Engineer: The target is a DNA-binding helix-turn-helix protein from Providencia.

Target sequence: MNERKPNNLSLGKFIQKERLARQMTTTEIAQAISVSERVYSHYEEGSVSIYIEHLVALSSILKIDLQLFFDAYLNPEK

Starting minibinder: MSEEEKRDLIAFNRIAEVGEKVFSKFFDKSKSEAIKRFIIDNFDDQVDYLLDELKNWSDEEIEKKFLELAALLQ

Predicted complex (target, then binder):
């Protein structure tokens, strides 16, 4: 975890929850947003910052309002 | 606090001040806080630079990058 950016853990947990709710594997969702599964796994772990363009892609793939990702970031451990 | 931590804090605070100005222009306050927090917190990663490298940027260069990132959300 990057200690300066602890809220990425909350965002990553939200992304994981929404992926699992749609019964997608990490391989499937990584392919859908054109990243490696390794990079995608780091997004769910909160160990790297997700690029905004990948959040936009996730919003489209998962059919989630983009604002909800930012809300999850701001309010850790909801 | 170490000298390295002090330098990082100074660089981050300067970046945050520029970001606050930019976001006050583009987003309703009620919606902007979460977006602002993400982009400011993660600015260095979003632009692929270290904080130590960013300390050498002008305010105008930082502002331009914030505007580019905000545009992705428009």
């Amino acid at each position: 975890m990057n200690e300066r950016k602890p809220n990425n853990l909350s965002l990553g947990k939200f992304i994981q929850k929404e992926r699992l709710a749609r019964q997608m594997t990490t391989t499937e969702i990584a392919q859908a947003i054109s990243v490696s599964e390794r990079v995608y796994s780091h997004y769910e772990e909160g160990s790297v910052s997700i690029y905004i363009e990948h959040l936009v892609a996730l919003s489209s793939i998962l059919k989630i309002d983009l604002q909800l990702f930012f809300d999850a970031y701001l309010n850790p451990e909801k | 606090m170490s000298e390295e931590e002090k330098r990082d804090l100074i660089a981050f605070n300067r970046i945050a001040e520029v970001g606050e100005k930019v976001f006050s222009k583009f987003f309703d306050k009620s919606k902007s806080e979460a977006i602002k927090r993400f982009i400011i917190d993660n600015f260095d990663d979003q632009v692929d630079y270290l904080l130590d490298e960013l300390k050498n940027w002008s305010d105008e260069e930082i502002e331009k990058k914030f505007l580019e990132l905000a545009a992705l959300l428009q």

Analyst: Every structure and binding outcome here is computed, not measured.

Engineer: How does binding shift, if at all, with serine in place of the binder's Ala34 and asparagine in place of Gln46?

Analyst: Predicted binding shifts upward, so this becomes the template for further edits. In the binder's second helix, Ser34 still touches target Phe70 and Leu74 and adds a hydrogen bond to Gln67. The shorter Asn46 keeps the hydrogen bonds to the target backbone at Ile50 and Ile52, while binder Tyr49 joins the interface. Either edit could be responsible.

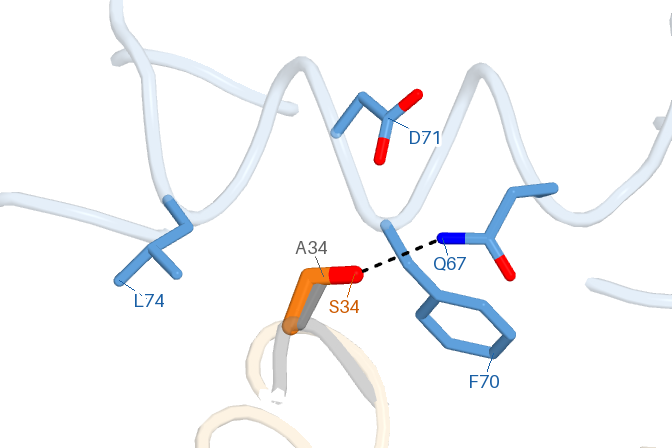
Serine (orange) in place of Ala34 (gray), with target Gln67, Phe70, Asp71 and Leu74 in blue. Here and below, any dashes link polar atoms that lie close in one sampled model; some don't hold up in repeat predictions, and the text doesn't count them.

Engineer: Would you expect asparagine in place of Arg37 and leucine in place of Phe38 to loosen the binder's hold?

Analyst: Yes, the predicted hold loosens greatly, and no reliable pose emerges. In the template, Arg37 lies against target Tyr73 and Leu74, and Phe38 sits among target Leu11, Leu55, Phe70 and Tyr73. Smaller side chains may leave this hydrophobic patch underfilled.

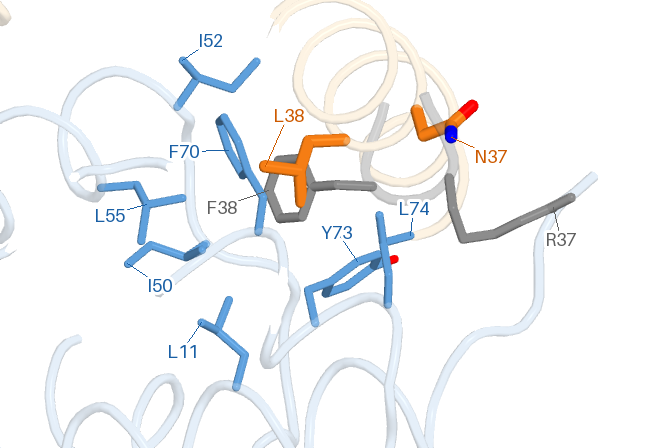
Asparagine in place of Arg37 and leucine in place of Phe38, near target Leu55, Phe70, Tyr73 and Leu74.

Engineer: Any benefit from glutamate in place of binder Asn42 and serine in place of Lys65?

Analyst: None. They are a large predicted liability, leaving the binder's placement uncertain. Asn42 normally hydrogen-bonds to target Asn8, Ser49 and Tyr73, while Lys65, in the third helix, forms a salt bridge with target Glu53. Losing the amide donor, the positive charge or both could explain it.

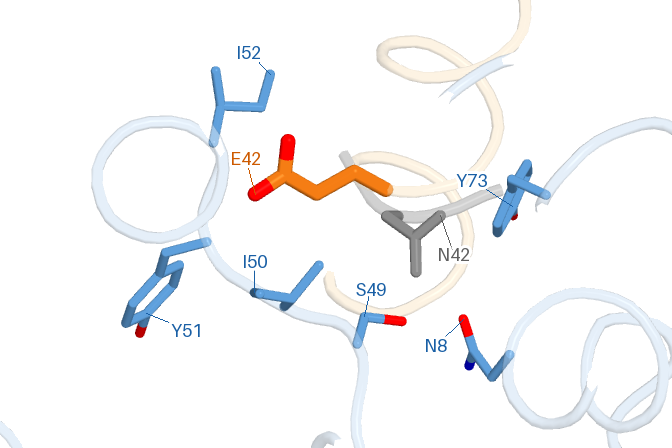
Glutamate in place of Asn42, near target Asn8, Ser49 and Tyr73.

Engineer: Classify tyrosine in place of binder Leu50, with glutamate in place of Leu73, as affinity-enhancing, affinity-reducing or neutral.

Analyst: Strongly affinity-reducing in the prediction, with no dependable pose. The template's Leu50 touches target Tyr51, and its Leu73 touches target Ile52 and Phe70. A charge on that nonpolar surface is probably costly, though the tyrosine may contribute.

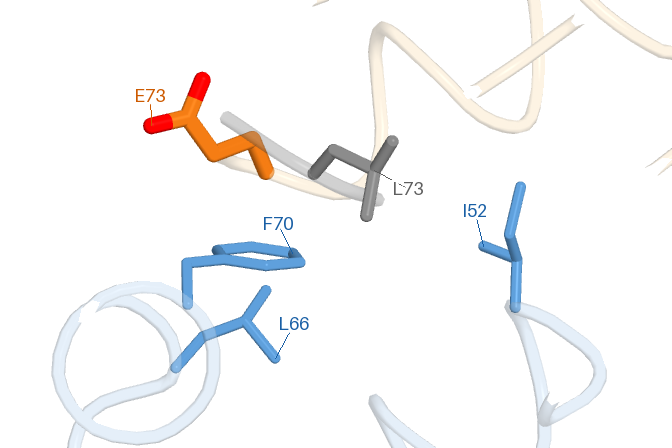
Glutamate in place of Leu73, overlaid on the template's pose beside target Ile52, Leu66 and Phe70.

Engineer: Does alanine in place of Asp41 compromise binding relative to the template?

Analyst: Yes, predicted binding suffers severely, and the binder cannot be placed reliably. Asp41 rests against target Tyr73 and hydrogen-bonds to it. Alanine's methyl group cannot form that bond, so this lone edit suggests the pairing matters.

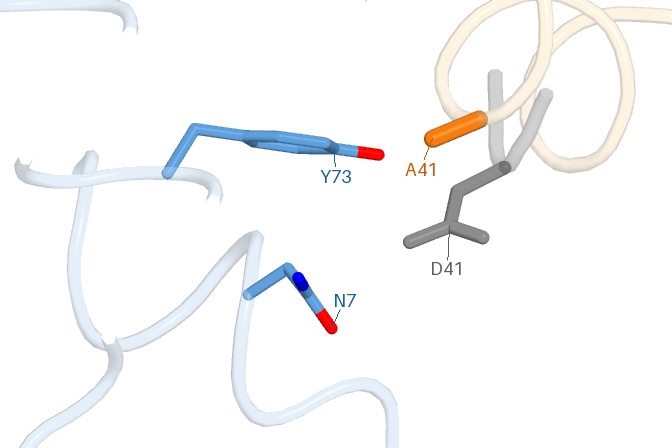
Alanine in place of Asp41, near target Asn7 and Tyr73.

Engineer: Is the effect of glutamine in place of binder Glu33 and tyrosine in place of Leu72 positive, negative or null?

Analyst: About null for predicted affinity, so the template stays. Either residue at 33 touches target Leu74. Tyr72 keeps leucine's contact with target Val56 and also reaches Glu53, without evident gain.

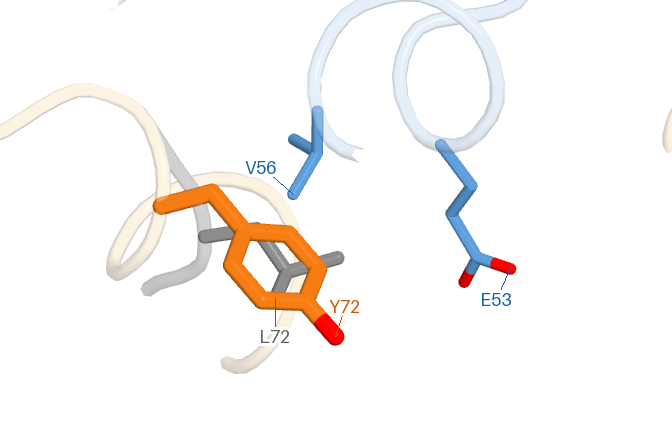
Tyrosine in place of Leu72, near target Glu53 and Val56.

Engineer: How does binding shift with lysine in place of binder Asp41 and leucine in place of Asn42?

Analyst: Predicted binding shifts far downward, without a trustworthy pose. Neither new side chain can accept a hydrogen bond, which probably dismantles the network with target Asn8, Ser49 and Tyr73.

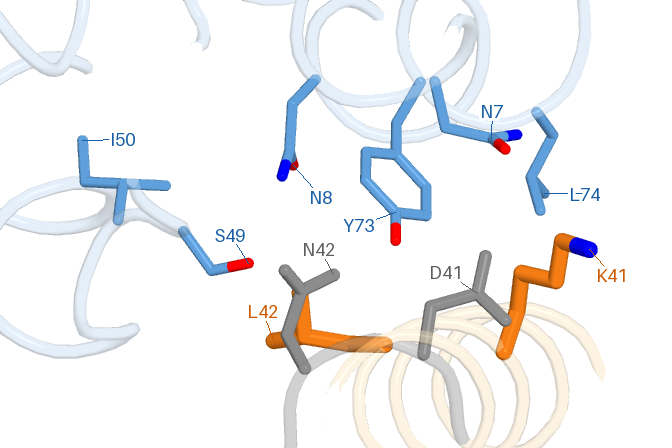
Lysine in place of Asp41 and leucine in place of Asn42, near target Asn8, Ser49 and Tyr73.

Engineer: Would alanine in place of Ser34 and glutamate in place of Asn46 loosen the binder's hold?

Analyst: Yes, the modelled hold is much looser. Ala34 gives up the hydrogen bond to target Gln67. Glu46 bonds to the target backbone at Ile52 but no longer at Ile50, plausibly because it lacks an amide donor. Binder Tyr49 also loses its contacts.

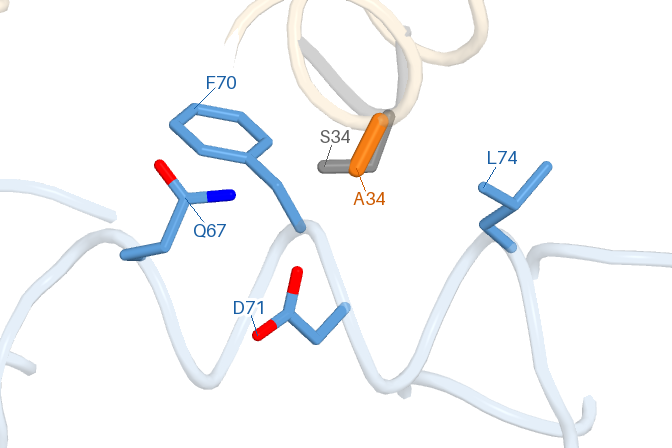
Alanine in place of Ser34, near target Gln67, Phe70 and Leu74.

Engineer: Any benefit from arginine in place of binder Ser34 and glutamine in place of Leu73?

Analyst: None. This step is a major predicted liability, and the pose is unresolved. Arginine may crowd serine's spot beside target Gln67, while glutamine may be too polar for target Ile52 and Phe70.

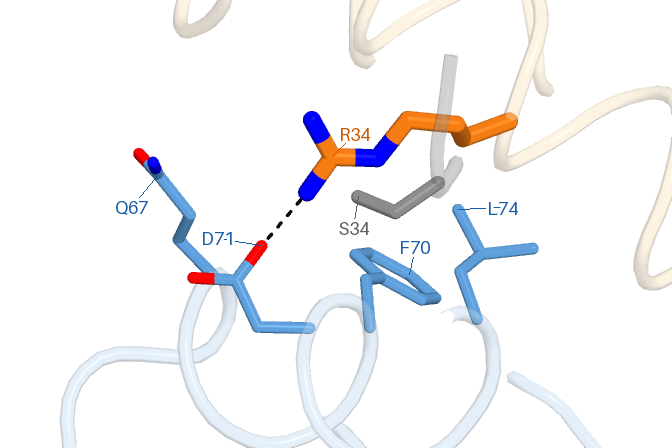
Arginine in place of Ser34, near target Gln67, Phe70 and Asp71.

Engineer: How would you classify leucine in place of binder Ile35?

Analyst: As affinity-enhancing in the prediction, and it enters the template. Both side chains touch target Phe70, but binder Ser34 now gains a hydrogen bond to target Asp71. Moving the branch point away from the backbone may let this part of the helix settle better.

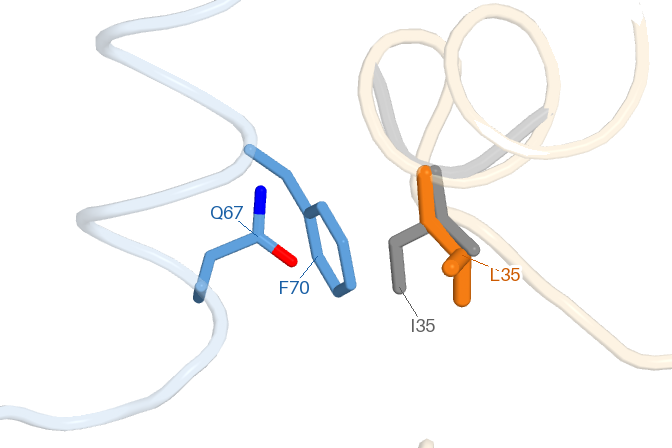
Leucine in place of Ile35, near target Gln67 and Phe70.

Engineer: Do aspartate in place of binder Asn46 and histidine in place of Tyr49 compromise binding?

Analyst: Yes, predicted binding drops sharply. Asp46 loses the bonds to the target backbone, and His49 makes no lasting contact where tyrosine meets target Ser49 and Tyr51. The pose moves, and binder Asn42 loses its bond to target Asn8. Aspartate resembles asparagine in shape, so its chemistry is suspect, though histidine could share the blame.

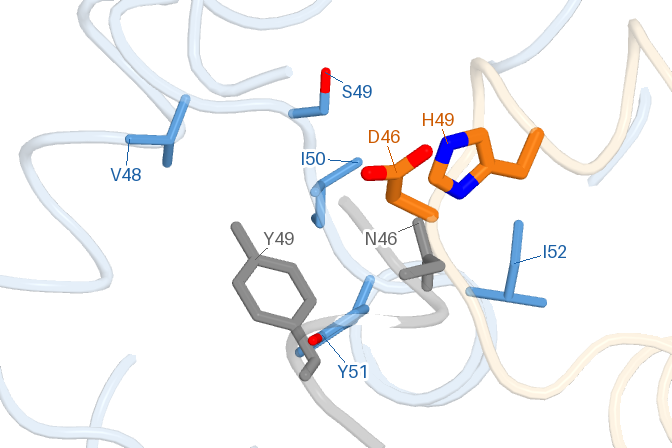
Aspartate in place of Asn46 and histidine in place of Tyr49, near target Ser49, Ile50, Tyr51 and Ile52.

Engineer: Is the effect of glutamine in place of binder Leu72 and arginine in place of Leu73 positive, negative or null?

Analyst: Strongly negative for predicted affinity, with no convincing pose. The leucines cover target Val56, Ile52 and Phe70, a greasy surface that polar replacements probably suit poorly.

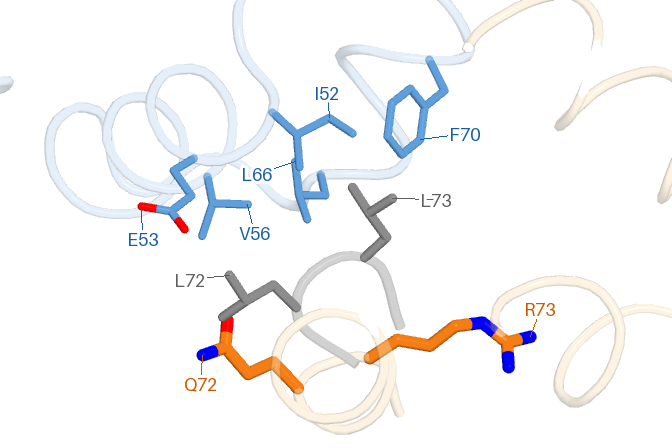
Glutamine in place of Leu72 and arginine in place of Leu73, overlaid on the template's pose beside target Ile52, Val56 and Phe70.

Engineer: Does binding shift with valine in place of binder Ser30 and tyrosine in place of Asp44?

Analyst: Predicted binding shifts upward, and both edits join the template. Neither loop position 30 nor helix position 44 touches the target consistently, before or after. Binder Phe38 trades target Leu11 for Ile50, and binder Tyr49 trades target Ser49 for His54. These contacts don't clearly explain the gain.

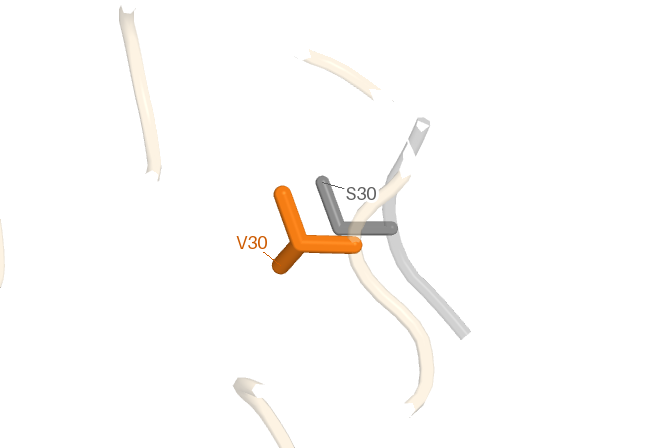
Valine in place of Ser30, with no target residue near enough to draw.

Engineer: Would you expect glutamate in place of Asp45 and arginine in place of Leu73 to loosen the binder's hold?

Analyst: Yes, the expected hold is far weaker, and the placement is uncertain. Asp45 hydrogen-bonds to target Ser49, which the longer glutamate may overshoot. Arginine also brings charge to a hydrophobic contact, so the cause is ambiguous.

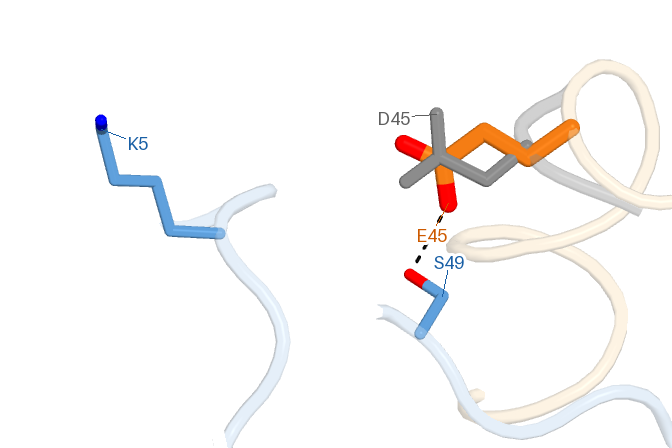
Glutamate in place of Asp45, near target Lys5 and Ser49.

Engineer: Any benefit from glutamine in place of binder Asn42 and threonine in place of Asn46?

Analyst: None, and the predicted loss is large. Gln42 keeps asparagine's hydrogen-bond partners, though it stops packing against target Ser49. Thr46 only grazes target Ile52 and loses the backbone bonds, making it the likelier cause.

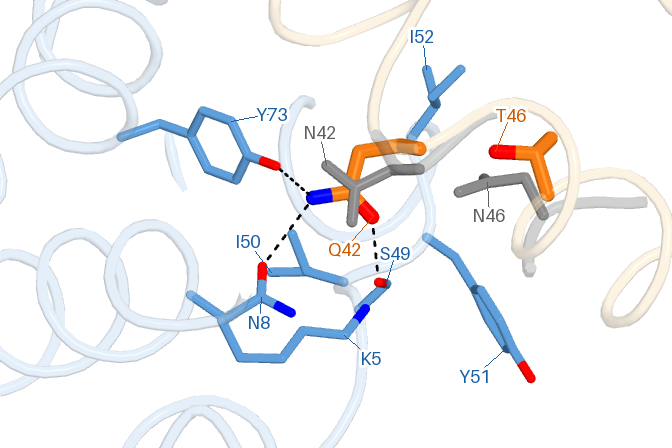
Glutamine in place of Asn42 and threonine in place of Asn46, near target Asn8, Ser49, Ile52 and Tyr73.

Engineer: Classify methionine in place of binder Leu35 with tyrosine in place of Leu73.

Analyst: Heavily affinity-reducing, as modelled. Met35 still touches target Phe70, and the new tyrosine still meets target Ile52 and Phe70. However, binder Asn46 and Leu69 stop packing against target Ile52, and binder Phe38 leaves target Ile50. The bulkier ring may disturb the fit, but this step doesn't isolate it.

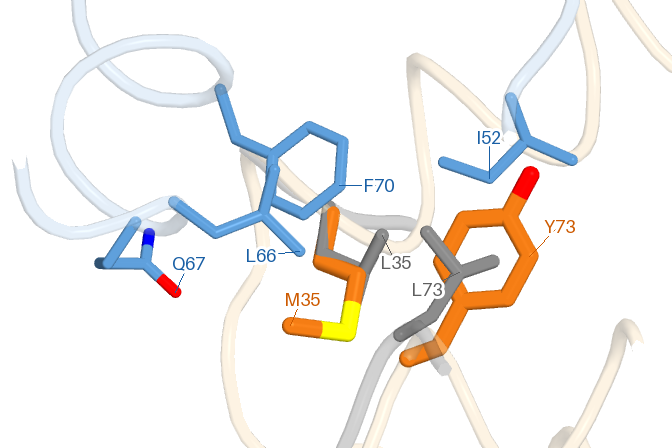
Methionine in place of Leu35 and tyrosine in place of Leu73, near target Ile52, Leu66 and Phe70.

Engineer: Does phenylalanine in place of Leu72 compromise binding relative to the template?

Analyst: No, predicted binding roughly matches it, and leucine stays. Like tyrosine earlier, phenylalanine keeps target Val56 and adds Glu53, suggesting room for a ring but little reward.

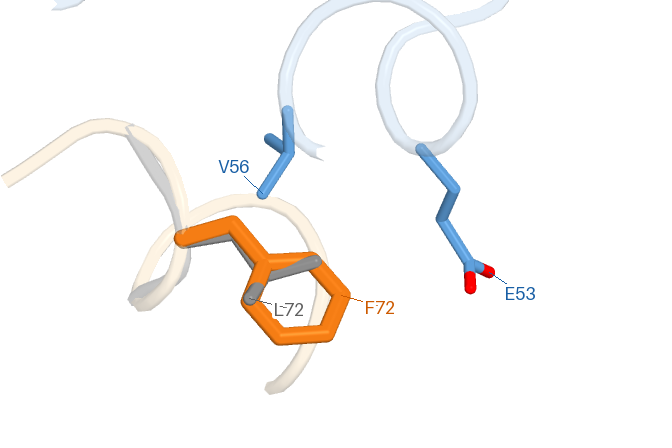
Phenylalanine in place of Leu72, near target Glu53 and Val56.

Engineer: Which design comes out best overall?

Analyst: The one carrying Val30, Ser34, Leu35, Tyr44 and Asn46. It is predicted to bind far better than the start, with a confidently modelled interface.

Its sequence: MSEEEKRDLIAFNRIAEVGEKVFSKFFDKVKSESLKRFIIDNFYDNVDYLLDELKNWSDEEIEKKFLELAALLQ

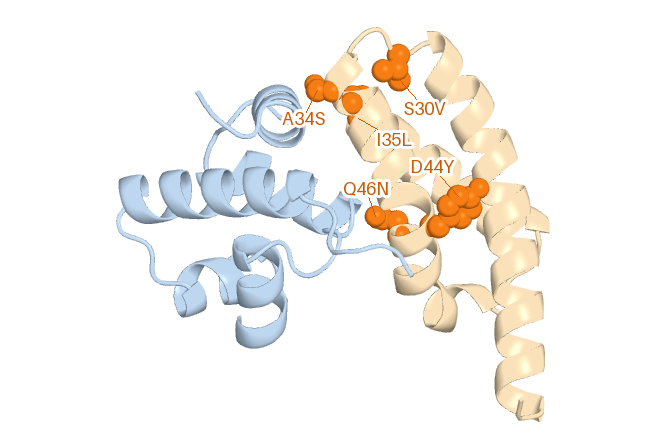
The final complex, with the target pale blue, the binder pale orange and the changed side chains as orange spheres.

Engineer: What does this target want from a binder?

Analyst: The predictions favor hydrophobic packing beside closely fitted hydrogen bonds. Binder Leu35, Phe38 and Leu73 gather around target Phe70, with the small, polar Ser34 bonding to target Gln67 and Asp71. Short polar side chains, binder Asp41, Asn42 and Asp45, serve the patch formed by target Asn8, Ser49 and Tyr73. An amide at binder position 46 pairs with the target backbone, binder Tyr49 lies against target Tyr51, and binder Lys65 complements target Glu53. Position 72 accepts leucine or an aromatic ring.

The predictions argue against trimming binder Asp41 to alanine. Less certainly, because those edits come in pairs, they disfavor shrinking Phe38, removing the amide at 42 or 46, and putting anything polar, charged or bulkier in place of Leu73.